The target is the flagellar secretion chaperone FliS from Gammaproteobacteria.

Target sequence: MSYGVKAYKAVGVKDDLAVADPHRVIQLLMQGALENIAKAKGAIERKDFAVKSATISKAMAIVSALQNSLDMEAGGEISDNLWSLYDFMINHLILASRESSLDKLNDILGILLTIKSAWDQIPVADREKGYQLQAQKQQQLAVGT

Starting minibinder sequence: MPKKLDLDNPEDRKIIKEMGEKEAEAIKKMKELREDDPEAEEAFKKIYGSFLGKDEESQKKLIKVLLENQ

The two are predicted to dock like this:
């Protein structure tokens, strides 16, 4: 029972993801990327290059998944710009790792923080409206049957 | 499409920061969604269409990456 608090929290996160709260999934992914980049900065400062490489790889996996998930048709110019921002971050995480560059990591953190801060401030009512629009699309298909 | 940007170039660093701020501003525009405002409705569809992925397979991949990279 040494993991009681962790086990409870892990189940709560799983339940949120299972009920398809896609806004929360994006929040958690962005937070994970920020945390891994912050860990990489600390690792560079300590000259712990194994941790630097591991944490930058995790940040790159997260950003790559966000980039590959984009709906380029539905999102229009929003998706075009996000795709370019994510592509930039991936390429410059590679460079920051090779150069052990805190400045490049800080620039990437700044961009992610700016976007995440706005994403986090979307009111719950607006998040629920997005879920309702998805449900309306399913109802529209069911009526056609 | 923005040009290939280089963080070692001070002008390019400014451009990429401005791109991030522009995306954040688009999200903030949604904060005042109104029932009768078609501009807010359009912004909402674009924001959630962008960030949430195009299909259920994409969402499954996002969840997998989240669990693997904590």

All structures and outcomes here are computed predictions, untested by experiment.

When F51M+K60E is put into the binder, predicted affinity for the target falls. In the parent sequence, the best design so far, Phe51 of helix 2 rests against the target's hydrophobic Met30, Leu82, Ile115 and Trp119, while Lys60 of helix 3 has no lasting partner. The mutant cannot be placed reliably on the target, and neither substitution can be blamed alone.

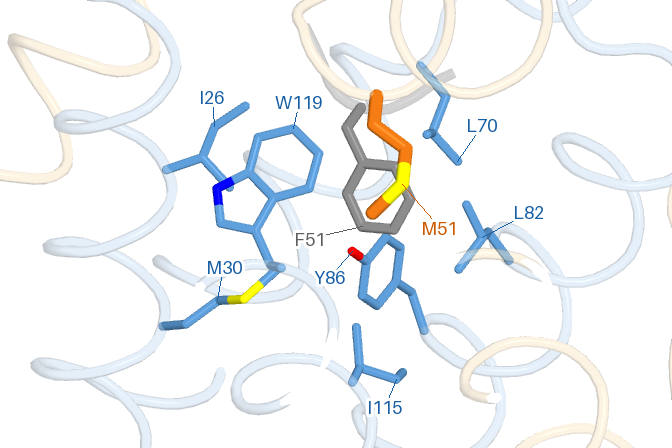
F51M near target Met30, Leu82 and Trp119, with the old side chain gray, the new one orange and target residues blue. Here and below, any dashes link polar atoms that lie close in one sampled model; a bond that most other predictions lack is treated as absent in the text.

Scoring F44Y+F51I+Q59M suggests much poorer binding. The binder's Phe44 normally lies along target Asp126, Lys129, Gly130 and Leu133, and its Gln59 only grazes the target. An added hydroxyl at 44 or a branched isoleucine at 51 might disturb the packing of helix 2, but no dependable complex emerges to show this.

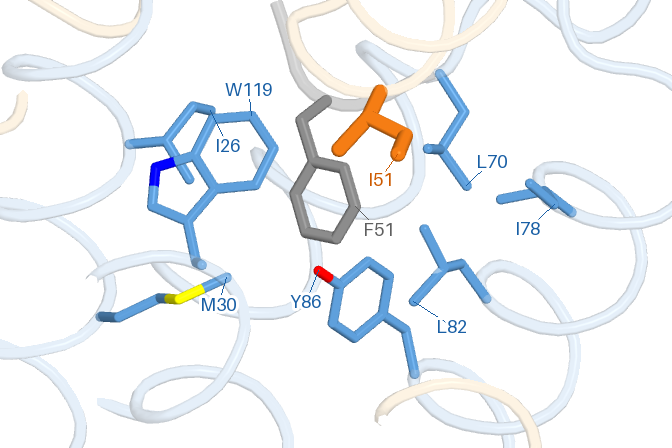
F51I near target Met30, Leu82 and Trp119.

A single substitution, K45Y, is made in the binder, and predicted binding declines. Lys45 of helix 2 only brushes target Ala74 and Leu133, and the mutant's placement is uncertain, so the contacts do not explain the loss.

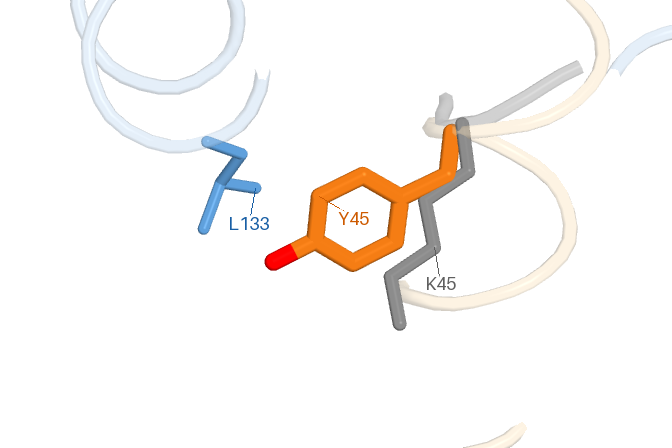
K45Y beside target Leu133.

With F44Y+S50K in the binder, expected affinity falls sharply. Ser50 of helix 2 fits against target Ile78 and hydrogen-bonds to Ser79. A long, charged lysine may not suit that space, although the mutant has no clear binding mode and F44Y could also be responsible.

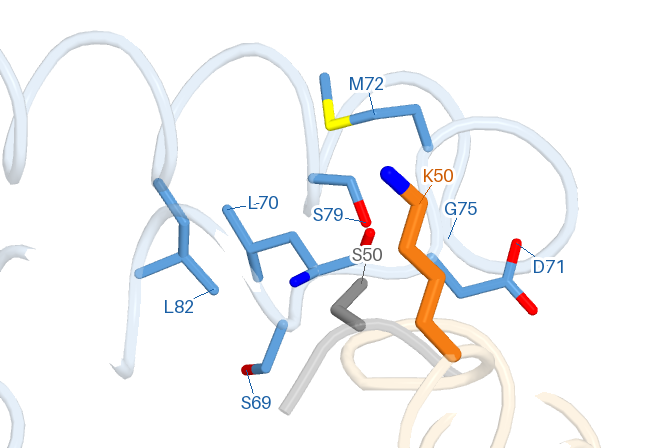
S50K overlaid on the parent's pose, near target Asp71 and Ser79.

Scoring E23F+K31M suggests better binding. In helix 1, Glu23 gives up a hydrogen bond to target Asn81, and the phenylalanine nestles among target Ile78, Leu82, Ile115 and Ala118, a nonpolar patch that probably suits a ring better than a charge. The binder's Met31 keeps the contact with target Pro123 and adds Gln121. The substitutions share the credit, and both enter the parent sequence.

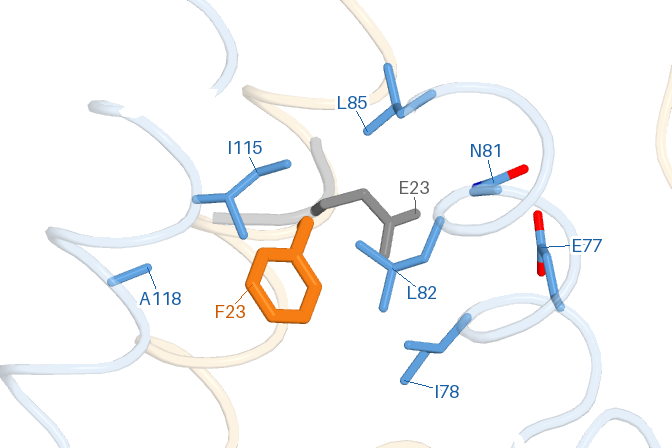
E23F among target Ile78, Asn81, Leu82 and Ile115.

The binder next receives F44L+L62V+I63V, and the modelled outcome is a decline. Its Leu44 and Val63 keep their predecessors' partners. In helix 3, however, Leu62 reaches target Leu29, Ala65, Leu66 and Ser69, whereas the shorter valine reaches only Leu29, a plausible source of the loss.

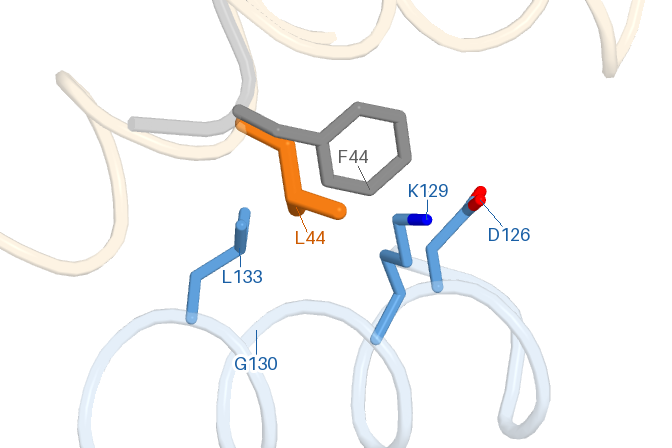
F44L beside target Asp126, Lys129 and Leu133.

When I47L is introduced, predicted affinity drops. Ile47 of helix 2 lightly touches target Ile78 and Trp119, and the leucine skims Ile122 instead. Such marginal contacts offer no clear explanation.

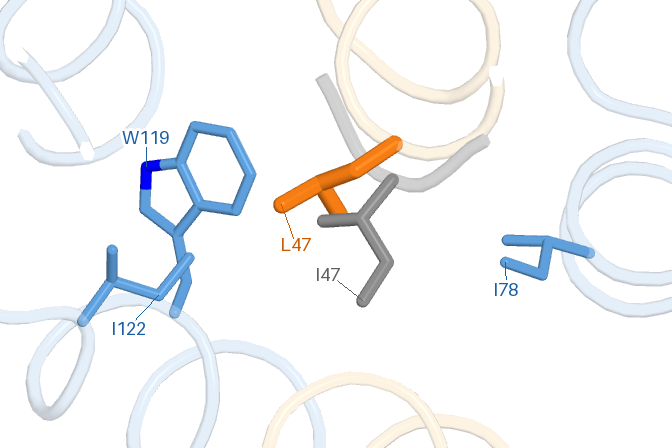
I47L near target Ile78, Trp119 and Ile122.

Scoring K3R+R13Y suggests essentially unchanged binding. The binder's opening loop loses a backbone hydrogen bond to target Ser84, and position 13 in helix 1 trades a salt bridge with target Asp107 for packing against it. These polar links may add little, or the ring may compensate. The parent sequence is retained.

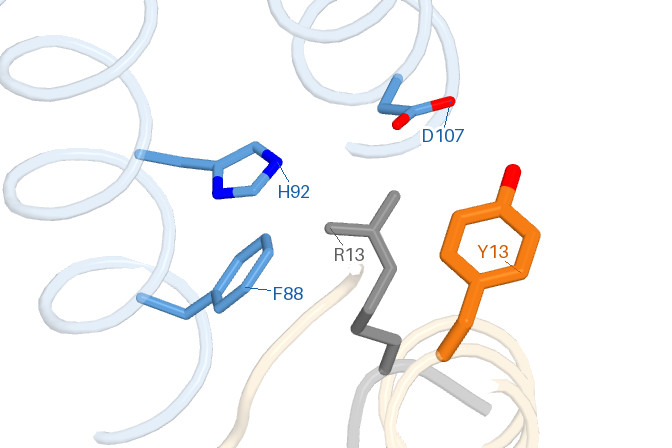
R13Y near target Phe88, His92 and Asp107.

The change M31Y+L62I+N69D brings a steep decline in predicted binding. It alters the binder's Met31 beside target Pro123, its well-packed Leu62, and its Asn69, which adjoins target Asn36, Lys58 and Ile62. Without a trustworthy complex, the effects of added bulk, altered branching and new charge cannot be separated.

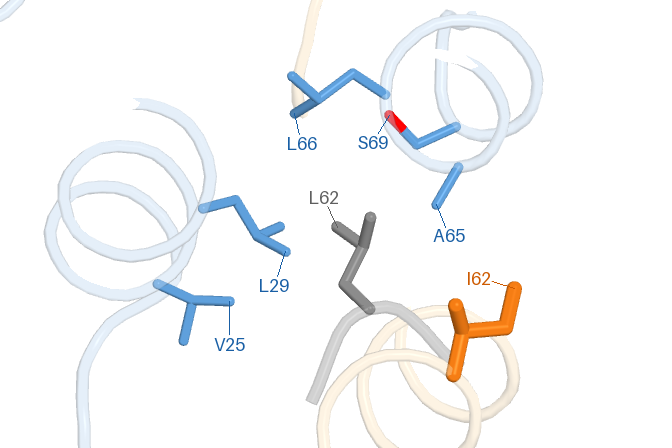
L62I overlaid on the parent's pose, near target Leu29, Ala65 and Leu66.

When L7P+M30L+K45Y is put into the binder, predicted affinity rises. Pro7 in the opening loop stays against target Phe88 and Leu95 and exchanges Asn91 for His92. Position 30 in helix 1 leaves target Ile122 and only grazes Ile78. The binder's Tyr45 hydrogen-bonds to target Asp126 and lies along Lys129 and Leu133, where lysine met only Leu133, and its Arg34 gains a salt bridge to that same aspartate. Since K45Y alone is unfavorable in the starting design, its value may depend on its surroundings. All three substitutions are carried forward.

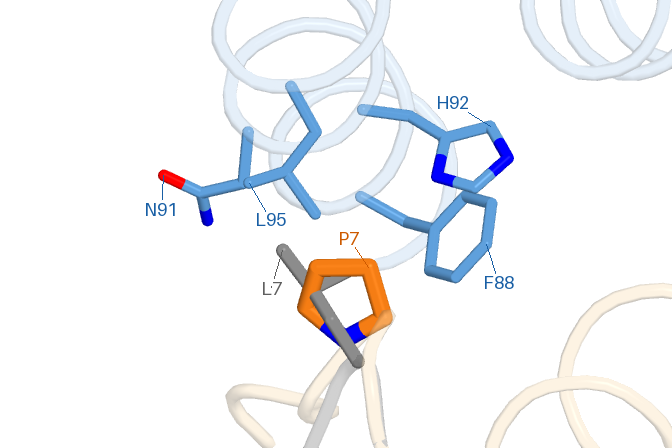
L7P against target Phe88, His92 and Leu95.

Scoring A24L+N69Q suggests poorer binding. Leu24 in helix 1 gains contact with target Ala118, and Gln69 in the binder's tail still hydrogen-bonds to target Asn36. Elsewhere, binder Arg13 loses its salt bridge to target Asp107, which may outweigh the added packing.

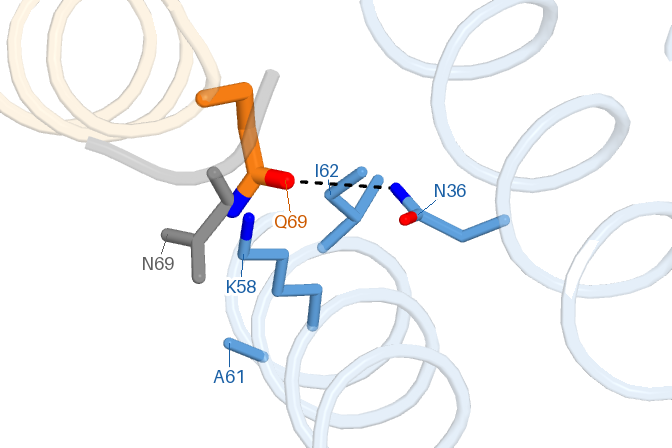
N69Q near target Asn36, Lys58 and Ile62.

The substitution L62M leaves modelled binding about the same and is not kept. Methionine holds on to target Ile26, Leu29 and Ser69 while releasing Ala65 and Leu66, so another long nonpolar side chain appears adequate here.

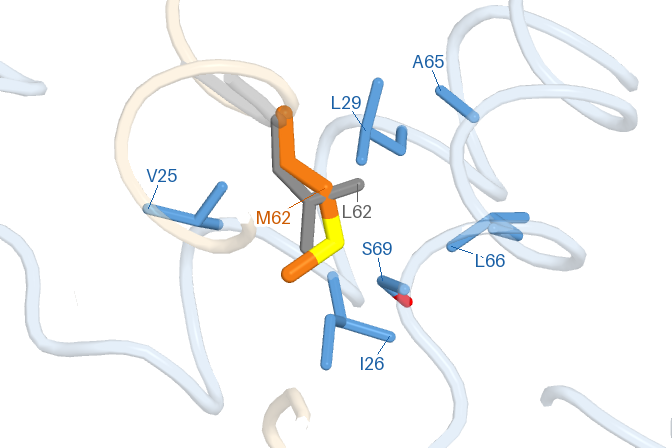
L62M among target Ile26, Leu29 and Ser69.

With I16V+L67V in the binder, expected affinity holds. Val16 in helix 1 meets the same target residues as isoleucine, Leu85, Phe88 and Ile111, suggesting that the extra carbon is dispensable. Position 67 in helix 3 loses target Leu17 and merely brushes Val13. The parent sequence stays.

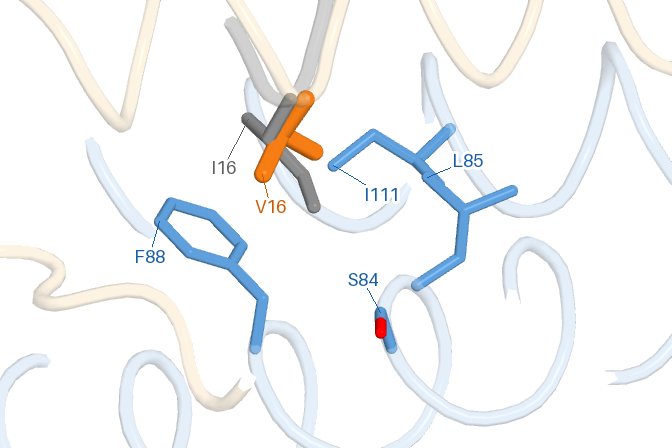
I16V against target Leu85, Phe88 and Ile111.

Scoring I47L in the current parent sequence suggests little change in binding. Both isomers now rest on target Ile78, which may be why the exchange is tolerated this time. It is not adopted.

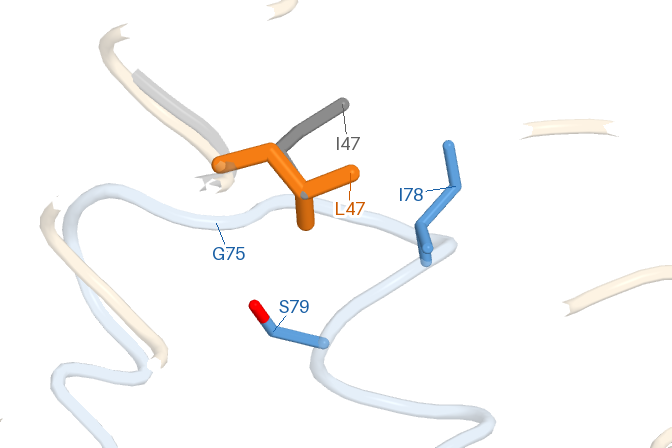
I47L beside target Gly75, Ile78 and Ser79.

F51M is now made alone, and the predicted outcome is an improvement. Methionine keeps target Leu82 and Trp119 but gives up Leu70 and Ser79. Meanwhile, binder Arg13, Ile27 and Ile47 gain contacts with target His92, Ala118 and Ser79, respectively, so the flexible side chain may let the helices settle more closely. The earlier loss with F51M+K60E could reflect either K60E or the different background. Met51 joins the parent sequence.

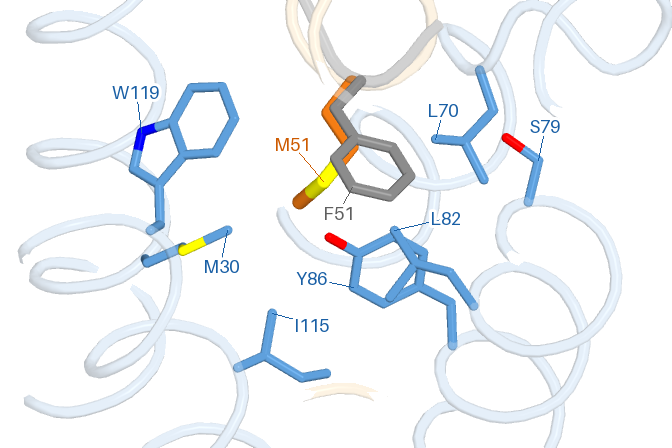
F51M among target Leu70, Leu82 and Trp119.

When M31N is introduced, predicted affinity falls steeply. The binder's Met31 lies against target Gln121 and Ile122, whereas asparagine scarcely reaches Pro123 and Asp126. Binder Arg34 also loses packing on target Asp126. A short polar side chain apparently cannot anchor this part of helix 1.

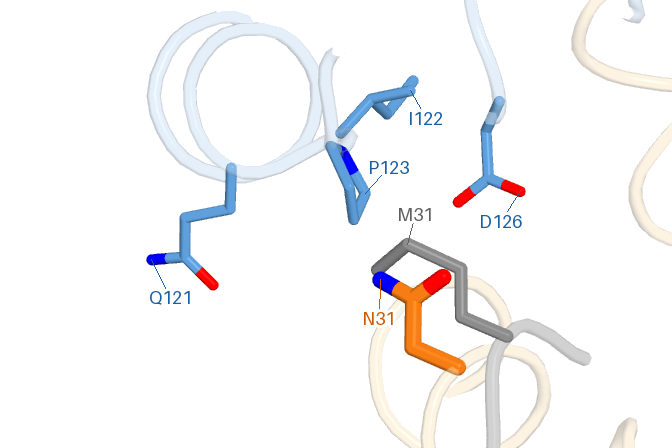
M31N near target Gln121, Ile122 and Pro123.

Scoring P7T+K46V+S58Y suggests weaker binding. Each new residue gains something on the target: Thr7 a hydrogen bond to His92, Val46 firmer contact with Ala74, and Tyr58 contact with Asn68. Yet binder Ile27 and Ile47 lose packing, and binder Gly49 loses its backbone hydrogen bond to target Gln134. The local gains may come at the expense of overall fit.

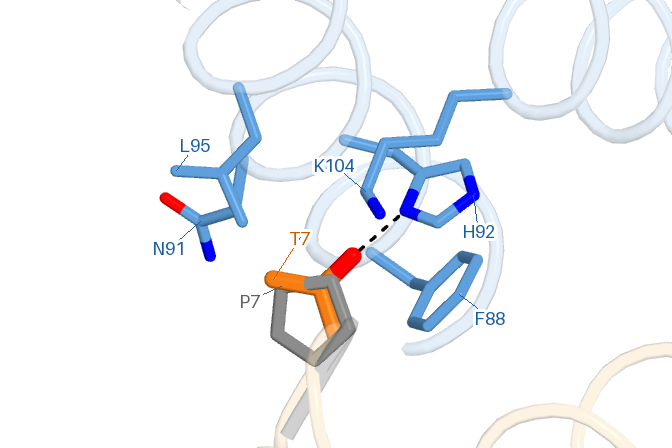
P7T beside target Phe88, His92 and Leu95.

The binder's terminal loops receive L5M+Q70F, and computed binding declines. Met5 settles on target Phe88 and Phe70 on target Val13, where the original residues hardly engage the target. These added contacts leave the decline unexplained.

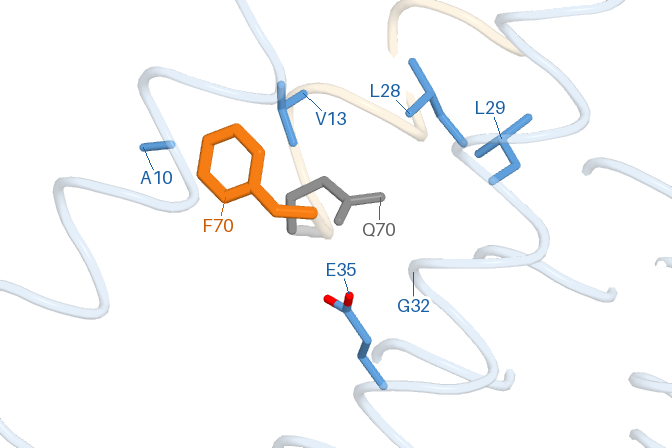
Q70F near target Val13, Leu28 and Leu29.

When F44K+L52N+G53H is put into the binder, predicted affinity drops greatly. Its Lys44 forms a salt bridge with target Asp126 but leaves Ile122, and its His53 hydrogen-bonds to target Gln134, as the glycine backbone does in the parent. Leu52 of helix 2 fits against target Pro22, Trp119, Tyr131 and Gln134, while asparagine makes only glancing contacts. Lost hydrophobic packing is a likely cause, though no substitution is tested alone.

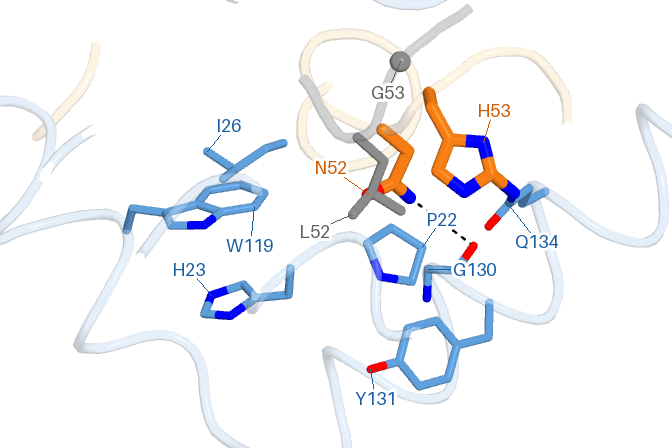
L52N+G53H near target Pro22, Trp119, Tyr131 and Gln134.

The best design overall carries L7P+E23F+M30L+K31M+K45Y+F51M. It has a confidently modelled interface and is predicted to bind far better than the starting design.

Final sequence: MPKKLDPDNPEDRKIIKEMGEKFAEAIKKLMELREDDPEAEEAFYKIYGSMLGKDEESQKKLIKVLLENQ

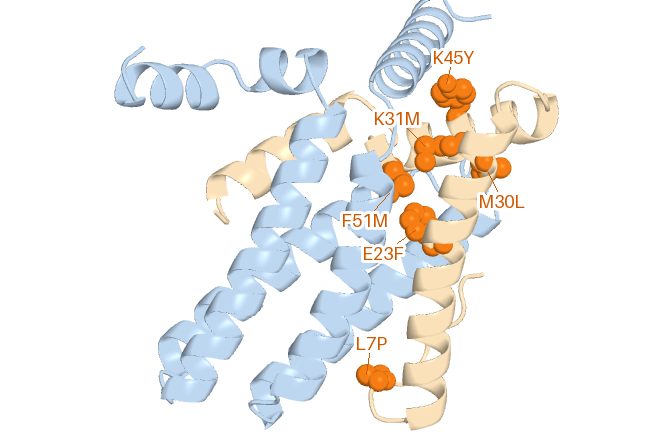
The final complex, with the target pale blue, the binder pale orange and side chains that differ from the start as orange spheres.

The predictions favor a binder that covers the nonpolar surfaces of FliS with all three helices. On helix 1, they favor phenylalanine at 23 against target Ile78, Leu82 and Ile115, methionine at 31 against Gln121 and Ile122, and isoleucine or valine at 16 against Phe88. On helix 2, the preferred set is a flexible Met51 and a hydrophobic Leu52 around target Trp119, with aromatic Phe44 and Tyr45 near target Asp126, although support for Met51 and Tyr45 depends on the accompanying sequence. Helix 3 is best served by leucine or methionine at 62, against target Leu29. Polar links complete the modelled interface, from binder Tyr45 and Arg34 to target Asp126 and from binder Ser50 to target Ser79.

The clearest thing to avoid is a short polar residue such as asparagine at binder position 31. Combined substitutions also argue, less directly, against replacing Phe44, placing lysine at 50 or asparagine at 52, and using valine or isoleucine at 62. Extra contacts at the binder's ends do not by themselves improve predicted binding.